# Mutating a minibinder against an Onchocercidae exonuclease domain-containing protein

The target was an exonuclease domain-containing protein from Onchocercidae.

Target sequence, possibly a single domain: MLYYCVTALFLSSALKRDIIGEPFQKVQAEVHKLLSGRIVVGHSLKNDFKVLSLSHTRKMTRDTARYLPFRKLLNVSRTPSLKLLAKQLLGIDIQNGEHDSIIDARVAMRLYVLNRKQWENDVRRFGNR

Starting binder: QSSSSSESIVAKIIIYSIIALLDVPDARSEEMRRLAERLAKIANKEIIERLEKLVEEVSNMSREEGIEKAIKTAKELIQ

Here is the predicted structure of the unmutated complex.
Amino acid sequence: MLYYCVTALFLSSALKRDIIGEPFQKVQAEVHKLLSGRIVVGHSLKNDFKVLSLSHTRKMTRDTARYLPFRKLLNVSRTPSLKLLAKQLLGIDIQNGEHDSIIDARVAMRLYVLNRKQWENDVRRFGNR
Amino acid sequence: QSSSSSESIVAKIIIYSIIALLDVPDARSEEMRRLAERLAKIANKEIIERLEKLVEEVSNMSREEGIEKAIKTAKELIQ
């Protein structure tokens, strides 16, 4: 299964270039085509999908902001930031200045890959009841 | 061959997605970002289709094999 990481900053940068040159609708159509039938990994992906006016099925979405075991590990009830997850679960500091959407996407992907077995099992059990 | 700004953007998105998928180290990701900028200047439907295939290929490879494949493929497409 093919995986893509998409963050709000990464998509926001691409959208800004569209305002200067190419219509938003054409970029939206190409991104929709790229993501179709694929598992999308990221953090707070609802924001990215909203910016692009796209939808993606929950079954095909792996959002580190919504993965309940992370909230349990951190003993928090609210949606954790990617910065908090990176610090507490990977021991790294991110977003300490200029935001880099590729670094954010790499961190989200690393968090997913490290937990992939349990995460995919949880998805299977939830949908296979 | 000419490229539209949408094709340019999509080509960069694909390369950046590969960097994230493979957790490419900063030194190697800077090379890949530069290759993405060069590919974006010449991006067309054929290049985008090859890059989409590249994502599938590297998904079935080890991290280092995937990084080497991606860099080699990007350089070939630019040539």

All structures and binding effects described here were predicted by computation, and none was measured.

## 1. D23R

D23R gave a far poorer predicted binder than the starting design, which remained the incumbent. Asp23, in a binder loop, had formed salt bridges with the target's Arg106 and Arg110. The variant could not be placed reliably on the target, but the likely problem was repulsion, since a positive side chain had replaced the counter-charge to a basic patch.

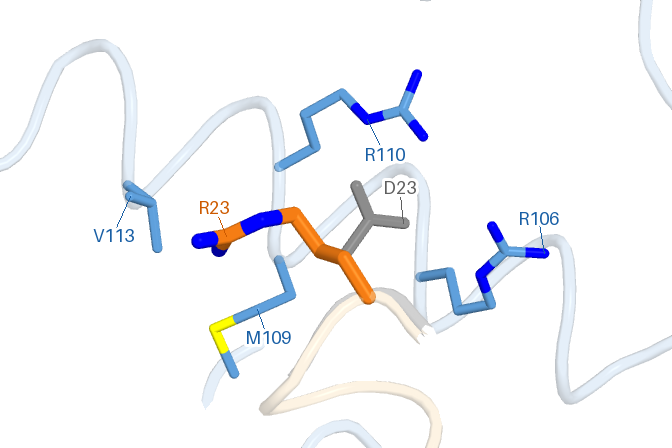
D23R laid onto the earlier pose near target Arg106 and Arg110, with the old side chain gray, the new one orange and target residues blue. Only one of the repeated predictions is pictured each time, with dashes for its possible hydrogen bonds; only those that persist from model to model count as bonds in the text.

## 2. A20D

A20D scored far below the incumbent and was dropped. Ala20, on the binder's first helix, had nestled against target Cys5, Ala105 and Arg106, whereas the variant had no dependable binding geometry. Even with an arginine nearby, aspartate probably fitted badly, because a carboxylate needs more room than a methyl group and is costly to strip of water.

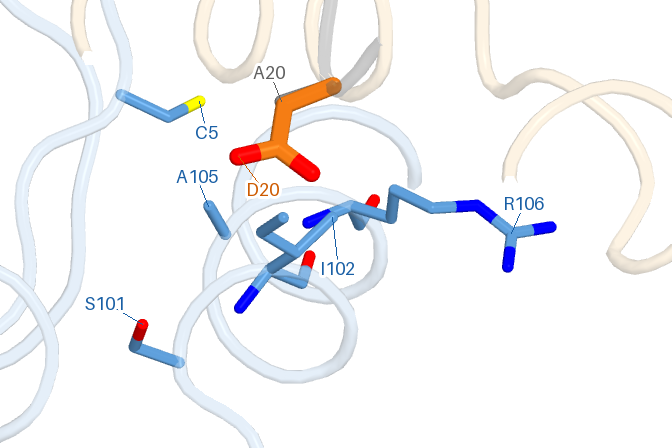
A20D superimposed on the earlier pose, with target Cys5, Ala105 and Arg106.

## 3. V10M+K12D

V10M+K12D was predicted to weaken binding greatly and was not kept. On the binder's first helix, Val10 had rested against target Glu30, while Lys12 had no persistent partner. The variant's placement was too uncertain to interpret, and the longer methionine, the charge reversal or both could have been responsible.

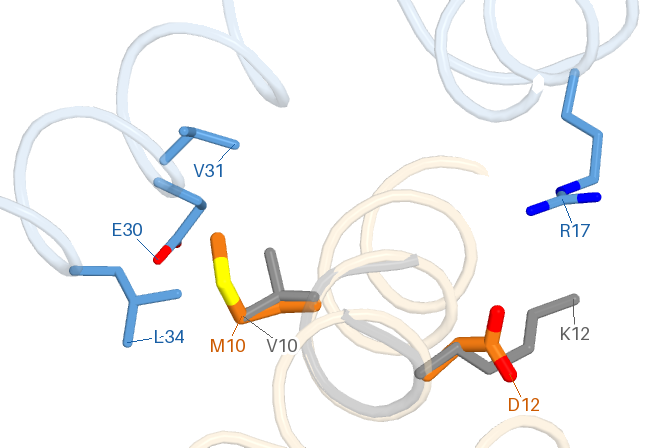
V10M+K12D overlaid on the earlier pose, near target Arg17, Glu30, Val31 and Leu34.

## 4. V55H

With V55H the modelled interaction got stronger, and the variant became the incumbent. Val55, on the binder's third helix, had touched target Leu2. Histidine instead lay against target Tyr3 and Tyr4 and hydrogen-bonded to the Tyr3 backbone. Its ring can combine flat packing with a polar bond, which valine cannot, and that plausibly helped. Elsewhere, binder Ser6 gained hydrogen bonds to target Glu22.

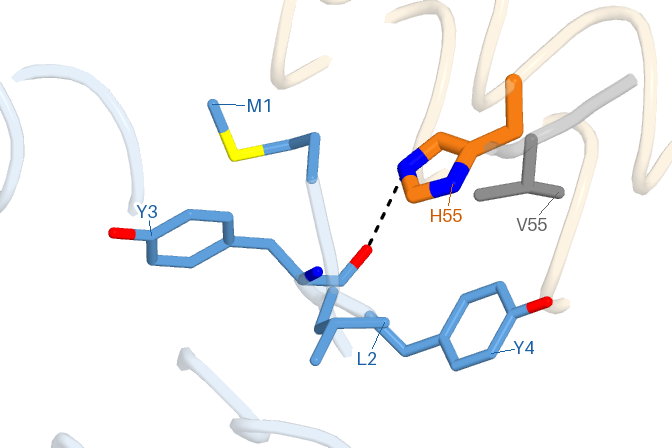
V55H beside target Leu2, Tyr3 and Tyr4.

## 5. S2M+E52K

S2M+E52K scored above the incumbent, and both mutations were carried forward. Local contacts did not explain the gain. Binder position 2, in the N-terminal loop, had no lasting contact before or after, and position 52, on the third helix, only grazed target Tyr4 and Leu34 with either charge. Binder Ser5 picked up a hydrogen bond to the backbone of target Ile20, but neither mutation could be credited alone.

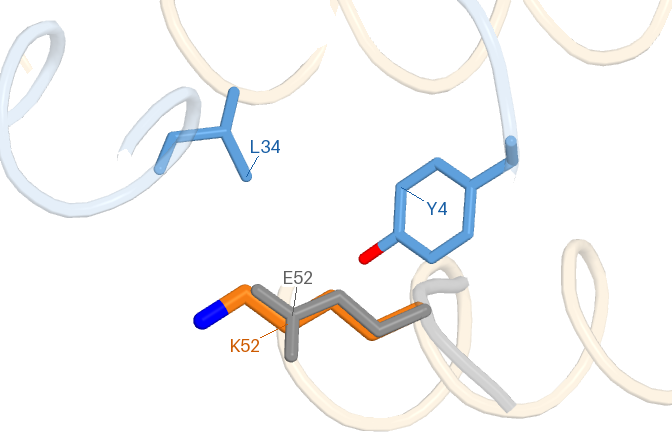
E52K with target Tyr4 and Leu34.

## 6. H55L

H55L was expected to hurt binding badly, so histidine stayed. In the incumbent, binder His55 leaned on target Tyr4. Leucine found no stable partner, and the binder shifted, bringing its Lys12 against target Leu15 and its Ser17 into a hydrogen bond with target Thr7. Binder Ser5 lost its hydrogen bonds to target Asp18, Ile20 and Glu22. Together with the earlier valine, this suggested that a purely aliphatic side chain served position 55 poorly.

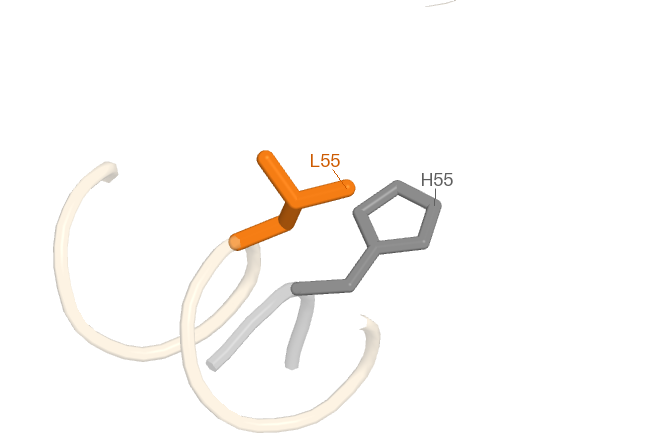
H55L with the old binder laid onto the new pose and no target residue close enough to draw.

## 7. N60Y

N60Y made a poorer predicted binder and was set aside. Asn60, on the binder's third helix, had not engaged the target, while tyrosine reached target Tyr4. The binder moved, gaining a salt bridge from its Glu7 to target Lys26, but its Glu49 approached the like-charged target Glu30 and its Ser5 hydrogen bonds were lost. The new aromatic contact apparently did not pay for the rearrangement.

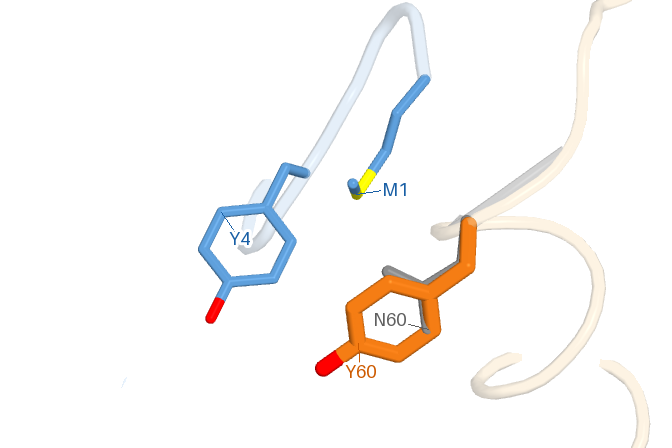
N60Y near target Met1 and Tyr4, with the old binder superimposed on the new pose.

## 8. R33K+H55R

R33K+H55R scored far below the incumbent and was discarded. On the binder's second helix, Lys33 preserved arginine's salt bridge to target Asp100 and its packing against Ile102. Binder Arg55 gave up target Tyr4 and hydrogen-bonded to Thr7 and the Val6 backbone, close to the target's positive Arg38. The shifted binder gained salt bridges along its third helix but lost the Ser5 hydrogen bonds. Repulsion at position 55 was a reasonable suspect, although the mutations were not separated.

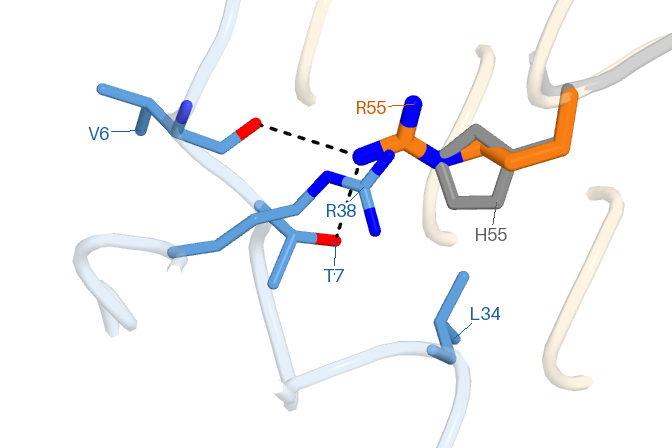
H55R among target Val6, Thr7, Leu34 and Arg38, with the old binder laid onto the new pose.

## 9. S5L+H55L

Under S5L+H55L the modelled interaction got much weaker, and the incumbent stood. Ser5, in the binder's N-terminal loop, had hydrogen-bonded to the backbone of target Asp18 and Ile20 and, through its own backbone, to Glu22. Leucine, lacking a hydroxyl, merely rested on Asp18. Binder Leu55 again had no regular partner, the pose changed, and binder Asp26 lost its salt bridge to target Arg106. H55L alone had already been very costly, so the effect of S5L was unresolved.

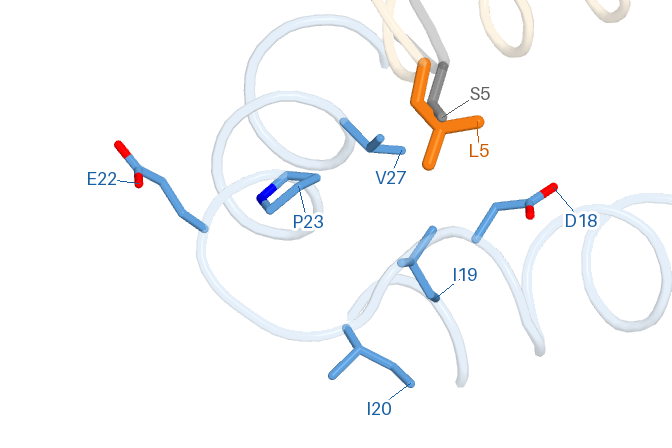
S5L beside target Asp18, Ile19, Ile20 and Glu22.

## 10. I9L+R33S

I9L+R33S was predicted to weaken binding sharply and was not adopted. Ile9, on the binder's first helix, had fitted against target Leu15, Asp18 and Val27, whereas leucine touched Leu15 and Val31. Binder Ser33, short and neutral, lost arginine's salt bridge to target Asp100 and its contact with Ile102. The missing charge pair probably contributed, but the altered branching at position 9 may also have mattered.

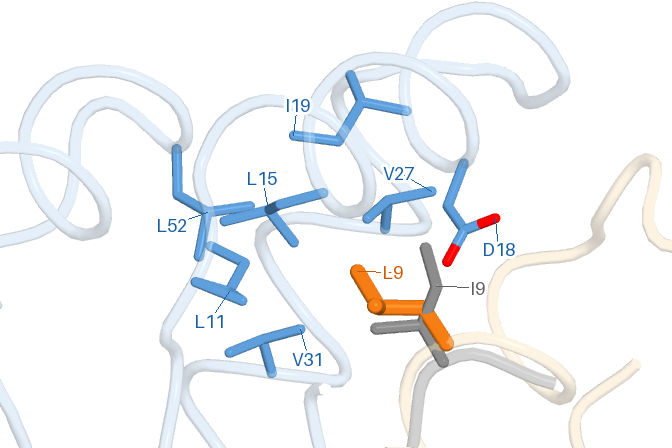
I9L among target Leu15, Asp18, Val27 and Val31.

## 11. I9V+K12L

I9V+K12L was a much poorer predicted binder, leaving the incumbent in place. Binder Val9 still met target Leu15 and Val27, and touched Ile19 in place of Asp18. Binder Lys12 had by now acquired a salt bridge to target Asp18, which leucine could not make. Binder Ser5 and Ser6 also lost hydrogen bonds. Either the smaller hydrophobe or the missing charge could have loosened this end of the first helix.

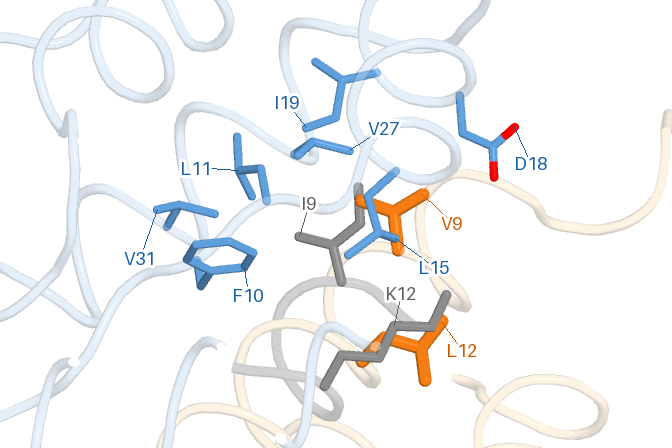
I9V+K12L with target Leu15, Asp18, Ile19 and Val27.

## 12. S5A+H55L

S5A+H55L scored far below the incumbent and went no further. Neither new side chain held on to the target, so the binder's Ser5 hydrogen bonds and the packing of His55 on target Tyr4 were gone. The binder repositioned, pairing its Glu31 with target Arg38 but losing the hydrogen bond from its Val24 backbone to target Arg106. Once again, H55L obscured whether the serine itself mattered.

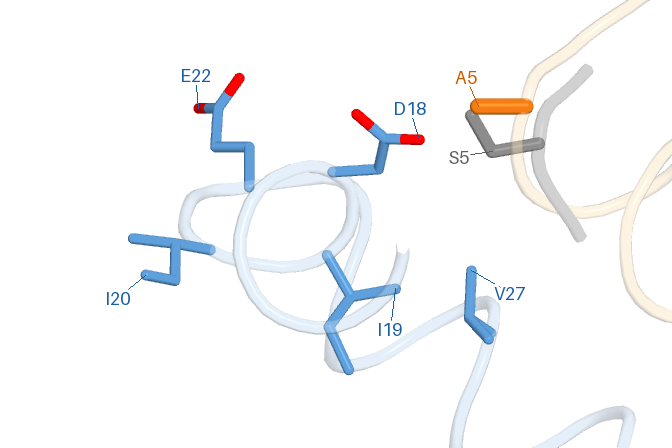
S5A near target Asp18, Ile19, Ile20 and Glu22.

## 13. I14M+N60F

I14M+N60F was expected to hurt binding severely and was rejected. Ile14, on the binder's first helix, had packed against target Leu34, which the more flexible methionine only brushed. Binder Phe60, like the asparagine before it, made no sustained contact. In the altered pose, binder Lys52 paired with target Glu30 and binder His55 bonded to target Thr7, while the Ser5 hydrogen bonds disappeared. Looser packing on Leu34 was one possible cause, but an aromatic residue at position 60 had also fared poorly alone.

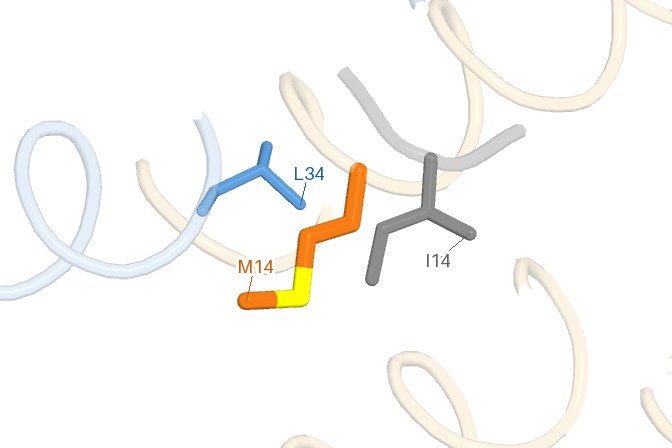
I14M next to target Leu34.

## 14. Y16T+S29L

Y16T+S29L was predicted to strengthen binding and became the incumbent. On the binder's first helix, Thr16 kept tyrosine's contact with target Ile102 but gave up Phe10. On the second helix, Ser29 had only skimmed target Arg106, whereas leucine packed against Ile103. The binder shifted, adding contacts from its Ile9 to target Glu22 and its Ile13 to target Leu15.

A smaller residue at 16 and a hydrophobe at 29 may together have seated the helices better, though neither was tested alone. The gain came despite lost hydrogen bonds from binder Ser5 to target Asp18 and Ile20, so their loss was unlikely to be the whole explanation for earlier setbacks.

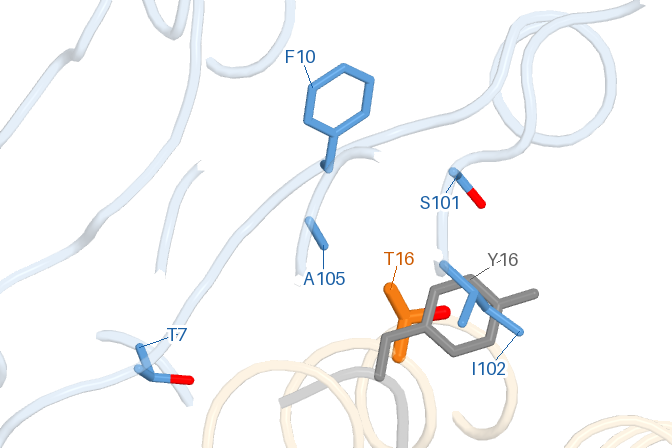
Y16T with target Thr7, Phe10 and Ile102.

## 15. V10W+H55Y

With V10W+H55Y the modelled interaction became far weaker, and neither mutation was retained. Binder Val10 had lain against target Val27 and Glu30, while tryptophan contacted Glu30 and Leu34 in a displaced pose. Binder His55, which now hydrogen-bonded to target Thr7 and packed against Thr7 and Arg38, gave way to a tyrosine that bonded to the target's Tyr3 backbone and touched Tyr4. Similar contacts had accompanied the gain from V55H, so they did not explain this result. The added bulk at either position may have disturbed the fit.

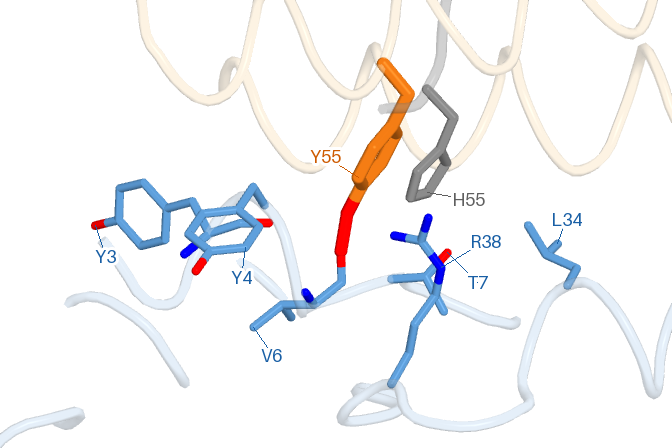
H55Y among target Tyr3, Tyr4, Thr7 and Arg38.

## 16. R33M

R33M scored below the incumbent and was not carried forward. Methionine packed against target Ile102 but could not replace the salt bridge from binder Arg33 to target Asp100. Binder Leu29 also slipped off target Ile103, and binder Ser6 off target Lys26. This single mutation suggested that a long nonpolar chain was no substitute for arginine's charged group.

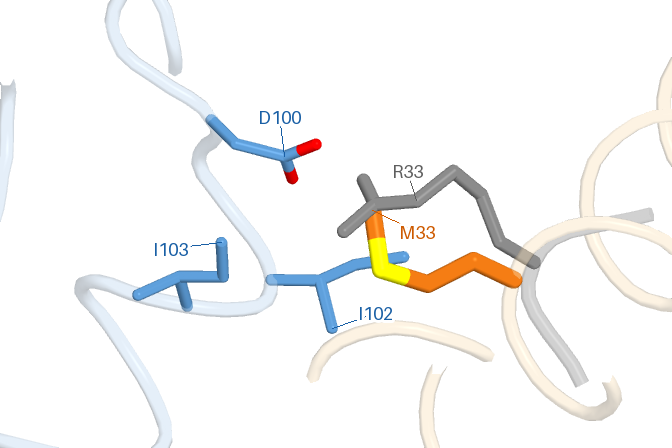
R33M beside target Asp100, Ile102 and Ile103.

## The final design and what the predictions favor

The best design was variant 14, which carried S2M+Y16T+S29L+E52K+V55H. It was a far better predicted binder than the start, with a confidently modelled interface.

Final binder: QMSSSSESIVAKIIITSIIALLDVPDARLEEMRRLAERLAKIANKEIIERLKKLHEEVSNMSREEGIEKAIKTAKELIQ

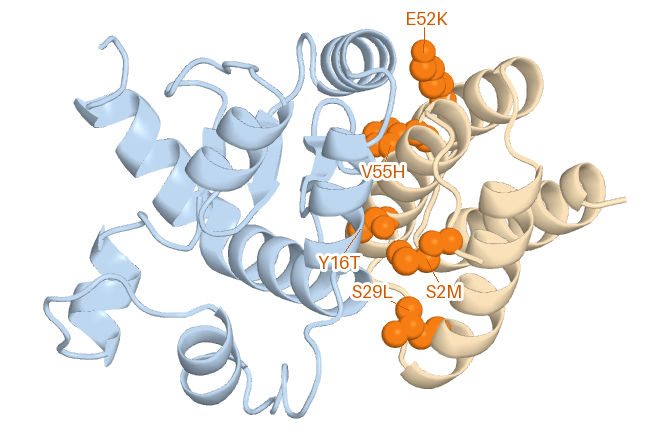
The whole final complex, with the target pale blue, the binder pale orange and side chains that differ from the start as orange spheres.

The predictions favored a largely nonpolar face on the binder's first helix. Ile9, Val10, Ile13 and Ile14 covered the target surface around Leu15, Val27 and Leu34, while binder Thr16 and Ile19 met target Ile102 and a small Ala20 sat against target Ala105. Thr16 was favored as a pair with binder Leu29, which reached target Ile103.

Around that core, the preferred design matched the target's charges. Binder Asp23 and Asp26 paired with target Arg110 and Arg106, and binder Arg33 with target Asp100. The binder's Glu7, Lys52 and Glu56 faced target Lys26, Glu30 and Arg38, respectively, though their individual worth was untested. At binder position 55, histidine, able both to pack and to hydrogen-bond, was the most favorable residue tried.

Single mutations argued against a positive charge at binder position 23, a carboxylate at 20, an aliphatic residue at 55, tyrosine at 60 and loss of the charge at 33. Paired mutations cautioned, less firmly, against reshaping positions 9, 10 and 14. Overall, the predictions favored compact hydrophobic packing bordered by complementary charges, with histidine kept at position 55.